The target is an EVE domain-containing protein from the orchid family, Orchidaceae, and the sequence may represent just one domain of it.

Target: MPRNLKKEPVRSDGKRSYWLLKTEPAEWSWDDQLRSDGGVSRWDGVRNRQAQKNLKSMKCGDHCFFYHSGRERRVIGVVEVVRTWYSTTDDRGDDWEGVVDVRTVAEIGRAVDLRDIRAEAEMMKDFALLRQPRLSVVPVPERVWDRICEMGGGFGGEDNEGEDKKEVLSGK

Starting design, a 73-residue minibinder: EDYEERMRRVLRSRSGRRFKRYLARRLGRPLEPETVFELYEEAEATDGGRWLEEAEEEEEEEEEELEEELYAQ

Predicted structure:
């Protein structure tokens, strides 16, 4: 099965921003994301103005927690931005609705529930997930990203460099 | 992109699945895929996706309400 993973976006400036994408699993789940062609899907259906502004800020290589909202309320996995914001309409209007493309990176070792995130009040005090529960595209400070990954036992993916240490490619 | 390709793409998209559930909740029953697609195209053409703002707001309110039930102590 041919894959063009070798043509993945390169980090634009060596600094990566982090995000969290909320999705109702009955509408678009982690399993749906995994089944997408090449692990790639268009992150569409966002009309909230602040969320759109956040989507526009994303760069290729940025990483996003894939967060199941609703009854689950937990981080399930990680996706990466592979195409920056673009309009999906040709109406010549402004940027009222645009999307990014994201690609599956890896499932987190164990899902991280919102309850556990809230329990770390000092670490998470400026985290918009807790401060703006209605926002579906959420910026994640790097220290918060690192902590949530630690809570989840990590995820497989690109930091398994292989240069200095051998890692199981499928594991991390 | 021909009609069948467009219909399949829309019905498998995140937005299309959201619309399907939006309709099913209001009607109390699922609709056939072609009917969902036709209604989706009409809604996008006539009001620029206002249904999505309503669906998004409903989901946000539900999540906020559940969070209050679970963590309000």
């Amino acid at each position: 099965m041919p894959r063009n993973l070798k043509k993945e976006p390169v980090r634009s400036d060596g600094k990566r921003s982090y995000w969290l994408l909320k999705t109702e699993p009955a509408e678009w789940s982690w399993d749906d994301q995994l089944r997408s062609d090449g692990g790639v899907s268009r992150w569409d259906g966002v009309r909230n103005r602040q969320a759109q502004k956040n989507l526009k800020s994303m760069k290729c290589g940025d990483h996003c927690f894939f967060y199941h909202s609703g009854r689950e309320r937990r981080v399930i996995g990680v996706v990466e931005v592979v195409r920056t914001w673009y309009s999906t309409t040709d109406d010549r209007g402004d940027d009222w609705e645009g999307v990014v493309d994201v690609r599956t990176v890896a499932e987190i070792g164990r899902a991280v529930d919102l309850r556990d995130i809230r329990a770390e009040a000092e670490m998470m005090k400026d985290f918009a997930l807790l401060r703006q529960p209605r926002l579906s595209v959420v910026p994640v400070p790097e220290r918060v990203w690192d902590r949530i990954c630690e809570m989840g036992g990590g995820f497989g993916g690109e930091d398994n460099e292989g240069e200095d240490k051998k890692e199981v490619l499928s594991g991390k | 992109e021909d009609y069948e390709e467009r219909m399949r793409r829309v019905l498998r998209s995140r937005s299309g699945r959201r619309f399907k559930r939006y309709l099913a909740r209001r009607l109390g029953r699922p609709l056939e895929p072609e009917t969902v697609f036709e209604l989706y195209e009409e809604a996008e053409a006539t009001d620029g996706g206002r249904w999505l703002e309503e669906a998004e707001e409903e989901e946000e309110e539900e999540e906020e309400e559940l969070e209050e039930e679970l963590y309000a102590q």

The site consists largely of loops. Binder helix 2 faces target W28 and W43 and the acidic E27, D32 and D44. The glutamate-rich binder helix 4 runs past target R47, N48 and R134 to a helical patch formed by L114, R115 and R118.

All the complexes here are computer models, and every binding outcome is predicted, not measured. Each mutant is made from, and compared with, the best design so far, called the template. Substitutions are always in the binder.

True or false: R14N, E59Y and L66D together strengthen binding. In the starting template, R14 rests on target W28 and W43, E59 lies near the similarly charged target E27, and L66 touches target R71.

Result: False; predicted binding gets far weaker. The mutant cannot be placed reliably on the target. Asparagine may be too short to replace arginine against the tryptophans, though any of the substitutions could contribute.

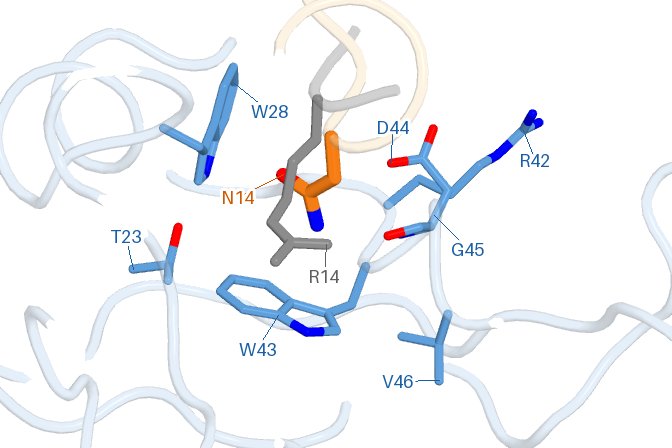
R14N laid onto the template's pose near target W28, W43 and D44, with the old side chain gray, the new one orange and target residues blue. These views use one predicted model apiece and draw its polar contacts as dashes; some don't hold up in repeat predictions, and the text doesn't count them.

R14K with E53M: good idea or bad idea for binding? Besides touching the tryptophans, R14 hydrogen-bonds to the backbone of target D44, while E53 forms a salt bridge with target R47.

Result: Bad idea; predicted binding drops. Lysine keeps the arginine's contacts, and methionine still touches R47 but cannot pair with its charge. The cost may come from that lost bridge, or from lysine lacking arginine's flat, stackable end.

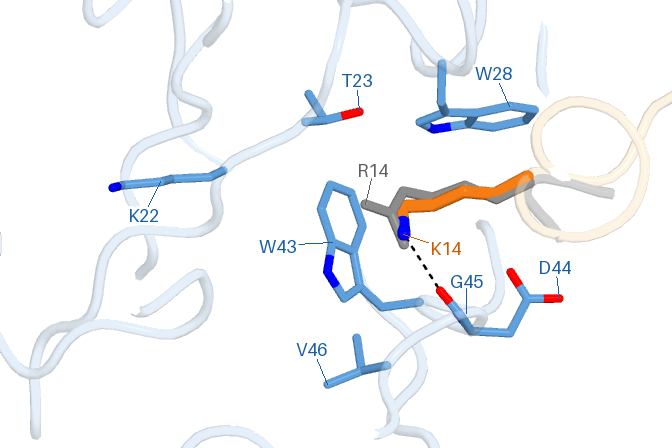
R14K beside target W28, W43 and D44.

How is binding affected by E64F and L66V? E64 makes a salt bridge with target R134, and L66 leans on target R71.

Result: Negatively, by a wide predicted margin. F64 finds no lasting partner, V66 switches to target R73, and binder Y71 leaves target R115. Losing the charge pair with R134 is a plausible cause.

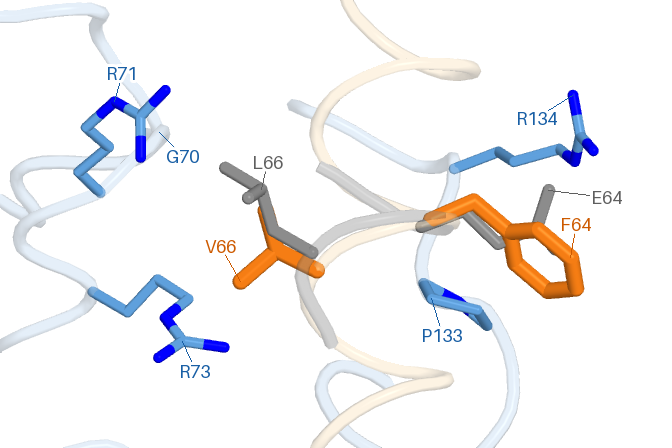
L66V and E64F near target R71, R73 and R134.

Pick the word for binding with S15N, E60Y and E61A: stronger or weaker? S15 bonds through its backbone to target D44, E60 pairs with target R134, and E61 only grazes that arginine.

Result: Much weaker, as modelled. N15 adds hydrogen bonds to target G45 and E97, Y60 lies against target P133 and R134, and A61 has no steady contact. Binder Y71 also loses target R118. Removing two acids near R134 may outweigh the gains, a reminder that new contacts need not make a better interface.

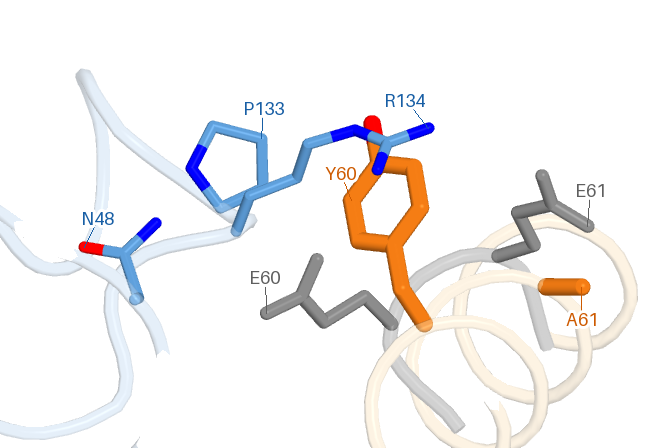
E60Y and E61A near target N48, P133 and R134.

True or false: S15Q with R18L strengthens binding. S15 has only its backbone bond to target D44, while R18 forms a salt bridge with target E27 and bonds to the backbone of target G45.

Result: True, predicted binding improves, and this mutant becomes the template. Q15 keeps the backbone bond, settles against D44 and G45, and hydrogen-bonds to the G45 backbone. L18 covers E27 and G45. The pair may work together, with glutamine taking over arginine's hydrogen bond while leucine supplies nonpolar surface.

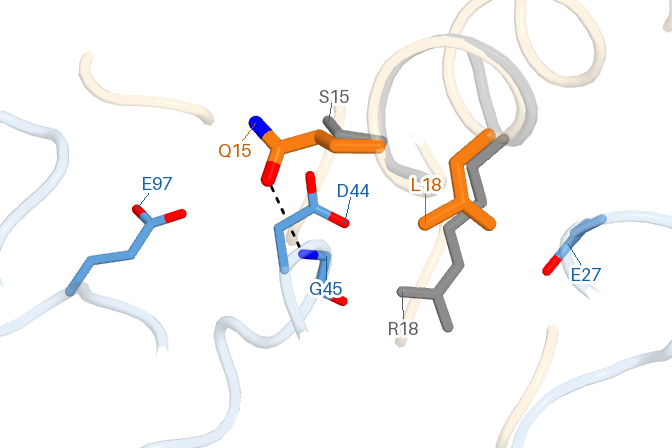
S15Q and R18L beside target E27, D44 and G45.

Are E56F and E60Q a good idea or a bad idea? E56 nestles against target R47 and N48 and hydrogen-bonds to their backbone, and E60 pairs with target R134.

Result: Bad idea; computed binding drops sharply. The binder shifts, leaving F56 against target G45 and R47, and Q60 against R47. A phenyl ring cannot make glutamate's hydrogen bonds, and its bulk may force the move.

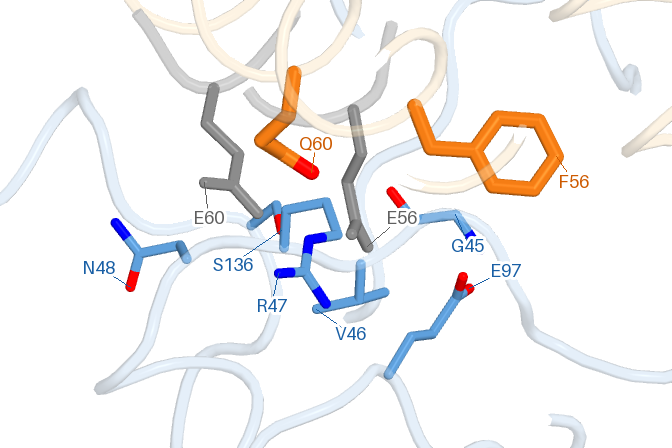
E56F and E60Q near target G45, R47 and N48, with the old binder laid onto the new pose.

How do E56S and Y71Q affect binding? E56 holds the target backbone at R47 and N48, and Y71 lies across target L114, R115 and R118.

Result: Hardly at all in the prediction, so the template stays. Both new side chains only brush the target, but binder E67 trades target L114 for a salt bridge with R118 and contact with P133, and binder E60 bonds to target N48. These neighbours may make up for the losses.

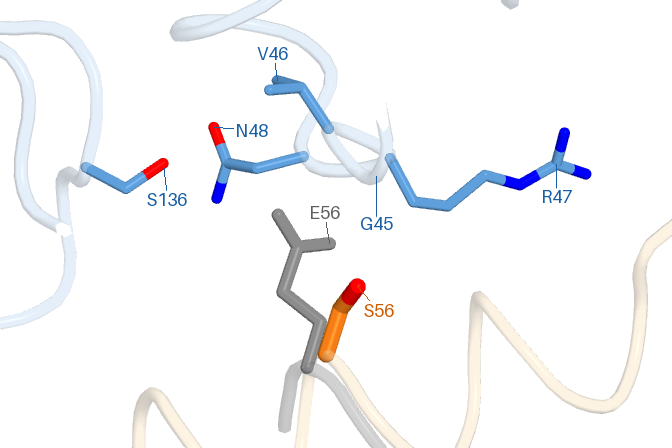
E56S near target G45, R47 and N48.

Stronger or weaker: which describes binding with Q15E and E63V? Q15 sits against target D44 and G45, while E63 lies near target E24 and bonds to the backbone of target G70.

Result: Weaker, by prediction. E15 keeps glutamine's contacts but puts a negative charge near target D44 and E97. V63 gives up the G70 bond and merely skims target P133. Repulsion and the missing bond could each contribute.

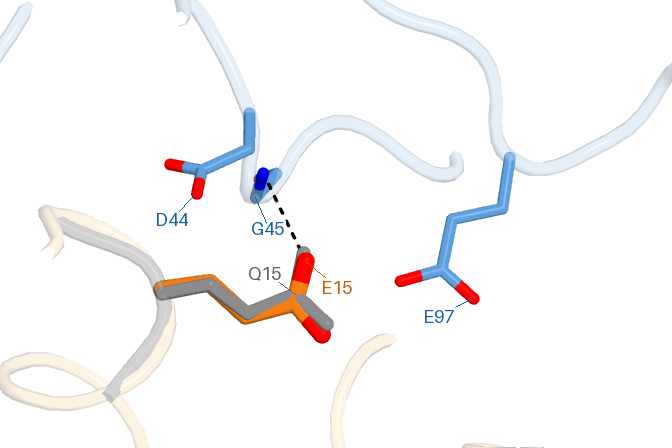
Q15E beside target D44, G45 and E97.

True or false: E53Y plus E64K strengthens binding. In this template E53 touches target R47, and E64 pairs with target R134.

Result: False; modelled binding gets far weaker. Y53 still touches R47, but K64 hardly reaches R134, and binder L18 and E67 lose target G45 and L114, respectively. Reversing a charge beside an arginine is the likelier culprit, in keeping with the E64F mutant.

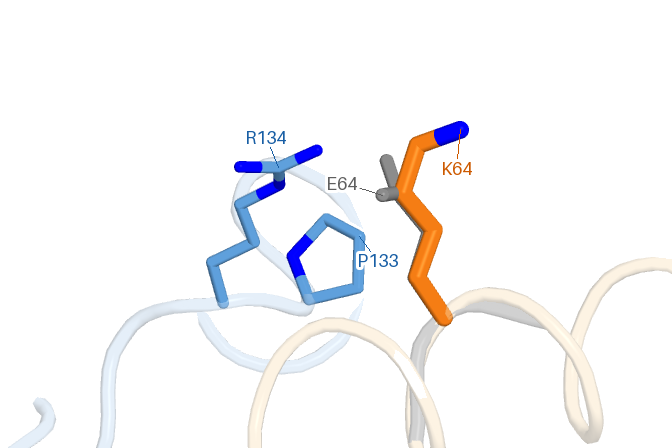
E64K near target P133 and R134.

How about E56T, E63T and E64D: good idea or bad? These glutamates engage, in order, the target's R47–N48 backbone, G70 backbone and R134 side chain.

Result: Bad idea; expected binding falls steeply, and no dependable arrangement of the complex emerges. Aspartate preserves the charge at position 64, but shortening three side chains at once may leave their partners out of reach.

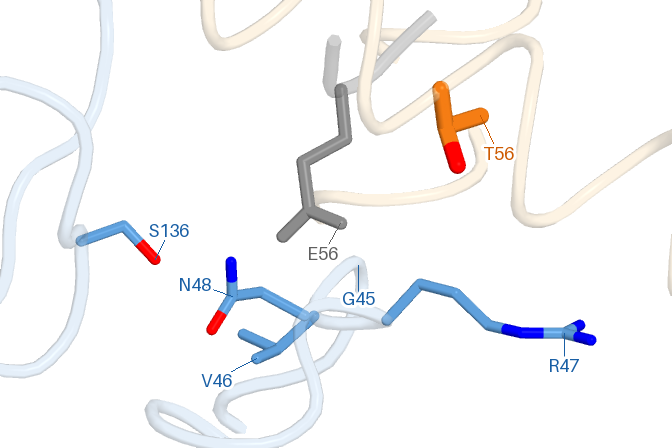
E56T laid onto the template's pose near target R47 and N48.

How is binding affected by R17H, L18R and E59K? R17 touches target W28 and pairs with target D32, L18 covers target E27 and G45, and E59 sits near target E24 and E27.

Result: Very negatively, in the model. H17 keeps W28 but loses D32, while R18 and K59 both form salt bridges with E27. However, binder Q15 no longer lies snugly on target D44 and G45, and binder G48 loses its backbone bond to target R47. Better charge matching apparently cannot repay a looser fit along that loop.

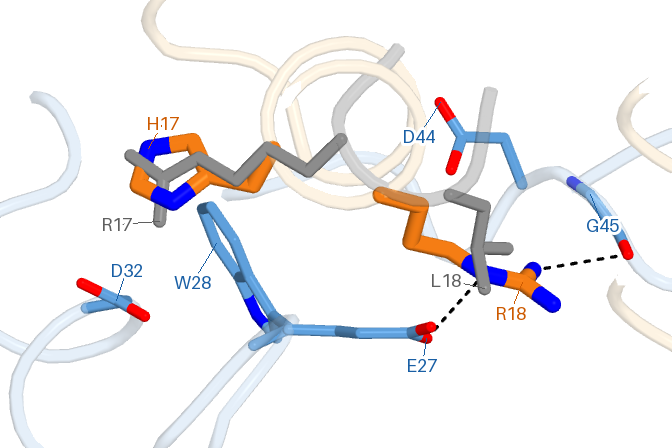
R17H and L18R near target E27, W28, D32 and G45.

Choose a word for binding with E63D and Y71F: stronger or weaker? E63 bonds to the backbone of target G70, close to target E24, and Y71 rests on target L114, R115 and R118.

Result: Stronger, as predicted by the model, and both substitutions enter the template. Each new residue keeps the old partners, and binder R14 gains a bond to the backbone of target K22. The patch around L114 may prefer a less polar ring, but the contacts do not clearly explain the gain.

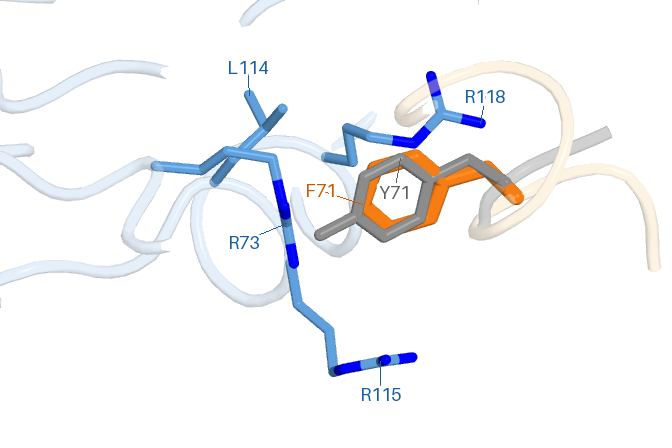
Y71F beside target L114, R115 and R118.

True or false: R21L with L70G strengthens binding. R21 now forms salt bridges with target E24 and E27, and L70 leans on target R73.

Result: False; predicted binding is far weaker, with no trustworthy placement of the binder. Leucine cannot pair with the acids, and glycine removes a side chain and may loosen helix 4. Either could be responsible.

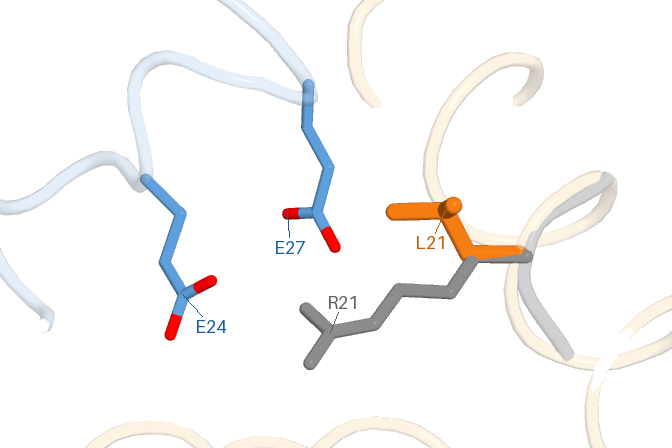
R21L laid onto the template's pose near target E24 and E27.

R17G, E60A and L70E: good idea or bad idea? R17 contacts target E27 and W28 and pairs with target D32. E60 now touches target R134 without a salt bridge, and L70 touches target R73.

Result: Good idea, predicted affinity rises, and the template takes all three. G17 scarcely meets E27, and A60 still touches R134. E70 stays against R73 and forms salt bridges with it and target R115, while binder E53 regains its bridge to target R47. These charge pairs probably outweigh what R17 provided.

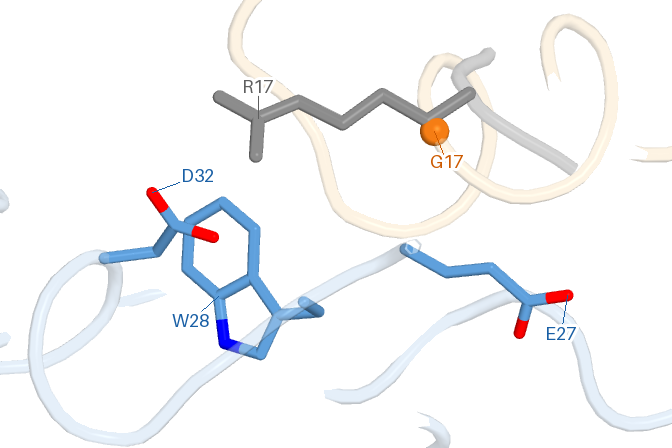
R17G near target E27, W28 and D32.

How is binding affected by L52T and E61D? L52 lies against target G45 and R47, and E61 makes glancing contact with target R134.

Result: It isn't, really; predicted binding holds steady and the template is kept. T52 retains leucine's partners, and D61 forms a salt bridge with R134. Binder E53 loses its bridge to R47 and Q15 its bond to G45, so gains and losses may cancel.

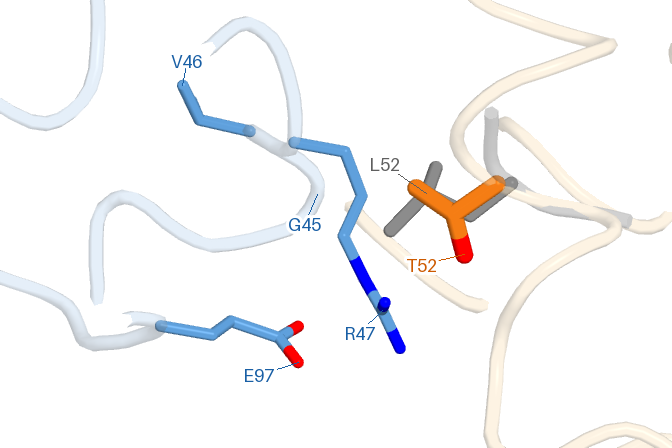
L52T beside target G45 and R47.

Is binding stronger or weaker with L52V, E59Y and D63L? L52 touches target G45 and R47, E59 is near target E27, and D63 bonds to the backbone of target G70.

Result: Far weaker, as computed. V52 keeps the same partners, Y59 hydrogen-bonds to target E24 and S69, and L63 touches S69 but forfeits the G70 bond. Binder L18, G48 and E53 also lose contacts with target G45 or R47. These losses seem to matter more than relieving repulsion between acids.

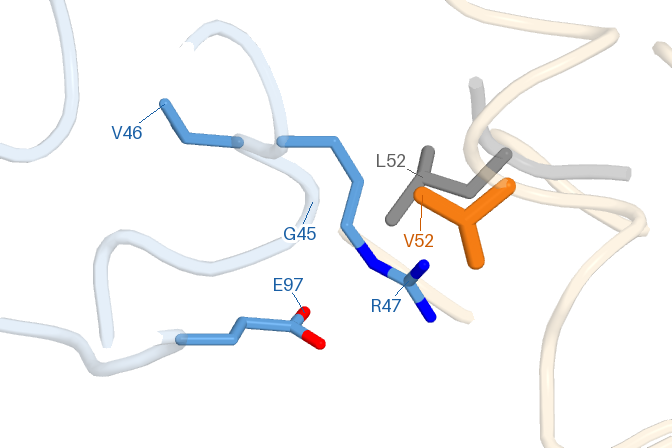
L52V beside target G45 and R47.

True or false: R21H and E56M strengthen binding. R21 lies against target E24 and E27, pairing with the latter, and E56 bonds to the target backbone at R47 and N48.

Result: False; expected binding weakens greatly. H21 touches E27 without a salt bridge, M56 makes only faint contact, and binder Q15, L18 and G48 lose contacts with target G45 or R47. Mostly neutral histidine and nonpolar methionine probably cannot replace the polar links they remove.

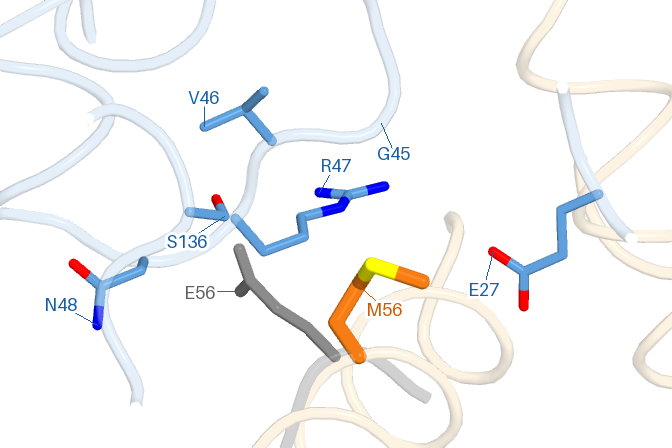
E56M near target G45, R47 and N48.

Good idea or bad idea: R14L with E67V? R14 lies on target W28 and W43 and hydrogen-bonds to target T23 and the backbone of K22 and D44. E67 touches target L114.

Result: Bad idea; predicted binding plunges, and the model settles on no reliable complex. Leucine's side chain can make none of those hydrogen bonds, a likely cause, although E67V may share the blame.

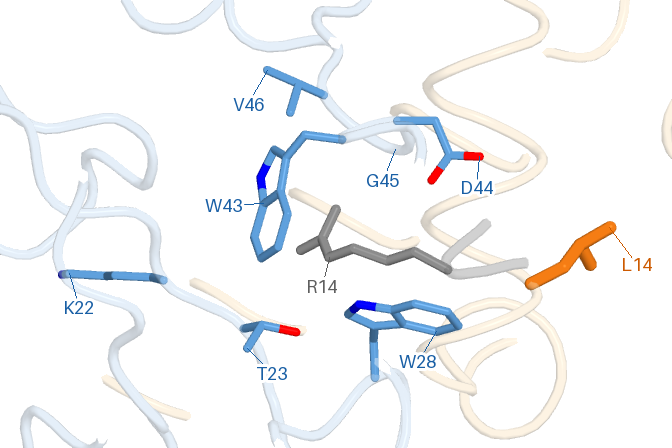
R14L laid onto the template's pose near target K22, T23, W28, W43 and D44.

The best design carries S15Q, R17G, R18L, E60A, E63D, L70E and Y71F. It is predicted to bind far better than the start, with a confidently modelled interface.

Final sequence: EDYEERMRRVLRSRQGGLFKRYLARRLGRPLEPETVFELYEEAEATDGGRWLEEAEEEEAEEDEELEEEEFAQ

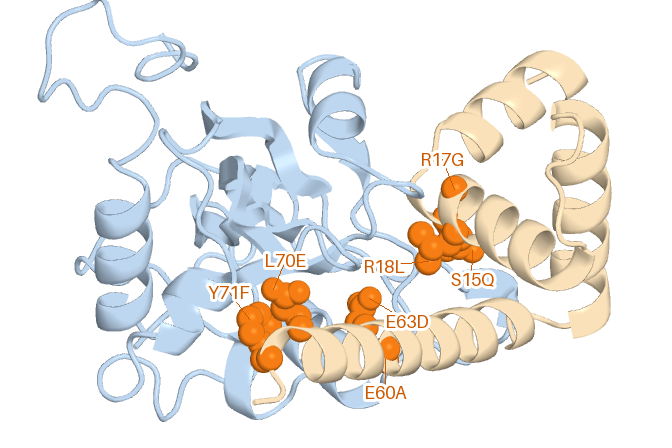
The whole final complex, with the target pale blue, the binder pale orange and side chains that differ from the start as orange spheres.

Every mutant combines substitutions, so preferences at single positions are inferences. On binder helix 2, the predictions favor arginine at 14, lying against target W28 and W43 while donating hydrogen bonds, and arginine at 21, facing target E24 and E27. Between them, neutral glutamine at 15 and leucine at 18 fit around target G45. The side chain at 17 appears dispensable.

On helix 4, the predictions favor glutamates at 53, 64 and 70, opposite target R47, R134 and the R73–R115 pair. They also favor side chains that hydrogen-bond to the target backbone: aspartate at 63 and glutamate at 56, although serine at 56 is tolerated in one mutant. Phenylalanine at 71 suits the patch around target L114, leucine or threonine serves at 52, and alanine suffices at 60.

The predictions argue against replacing binder R14, R21 or E64, putting hydrophobic residues at 56 or 63, or adding an acid at 15. Several mutants gain salt bridges yet fare much worse while losing contacts along the target loop from D44 to N48, so the models favor new charge pairs that leave the fit to this loop intact.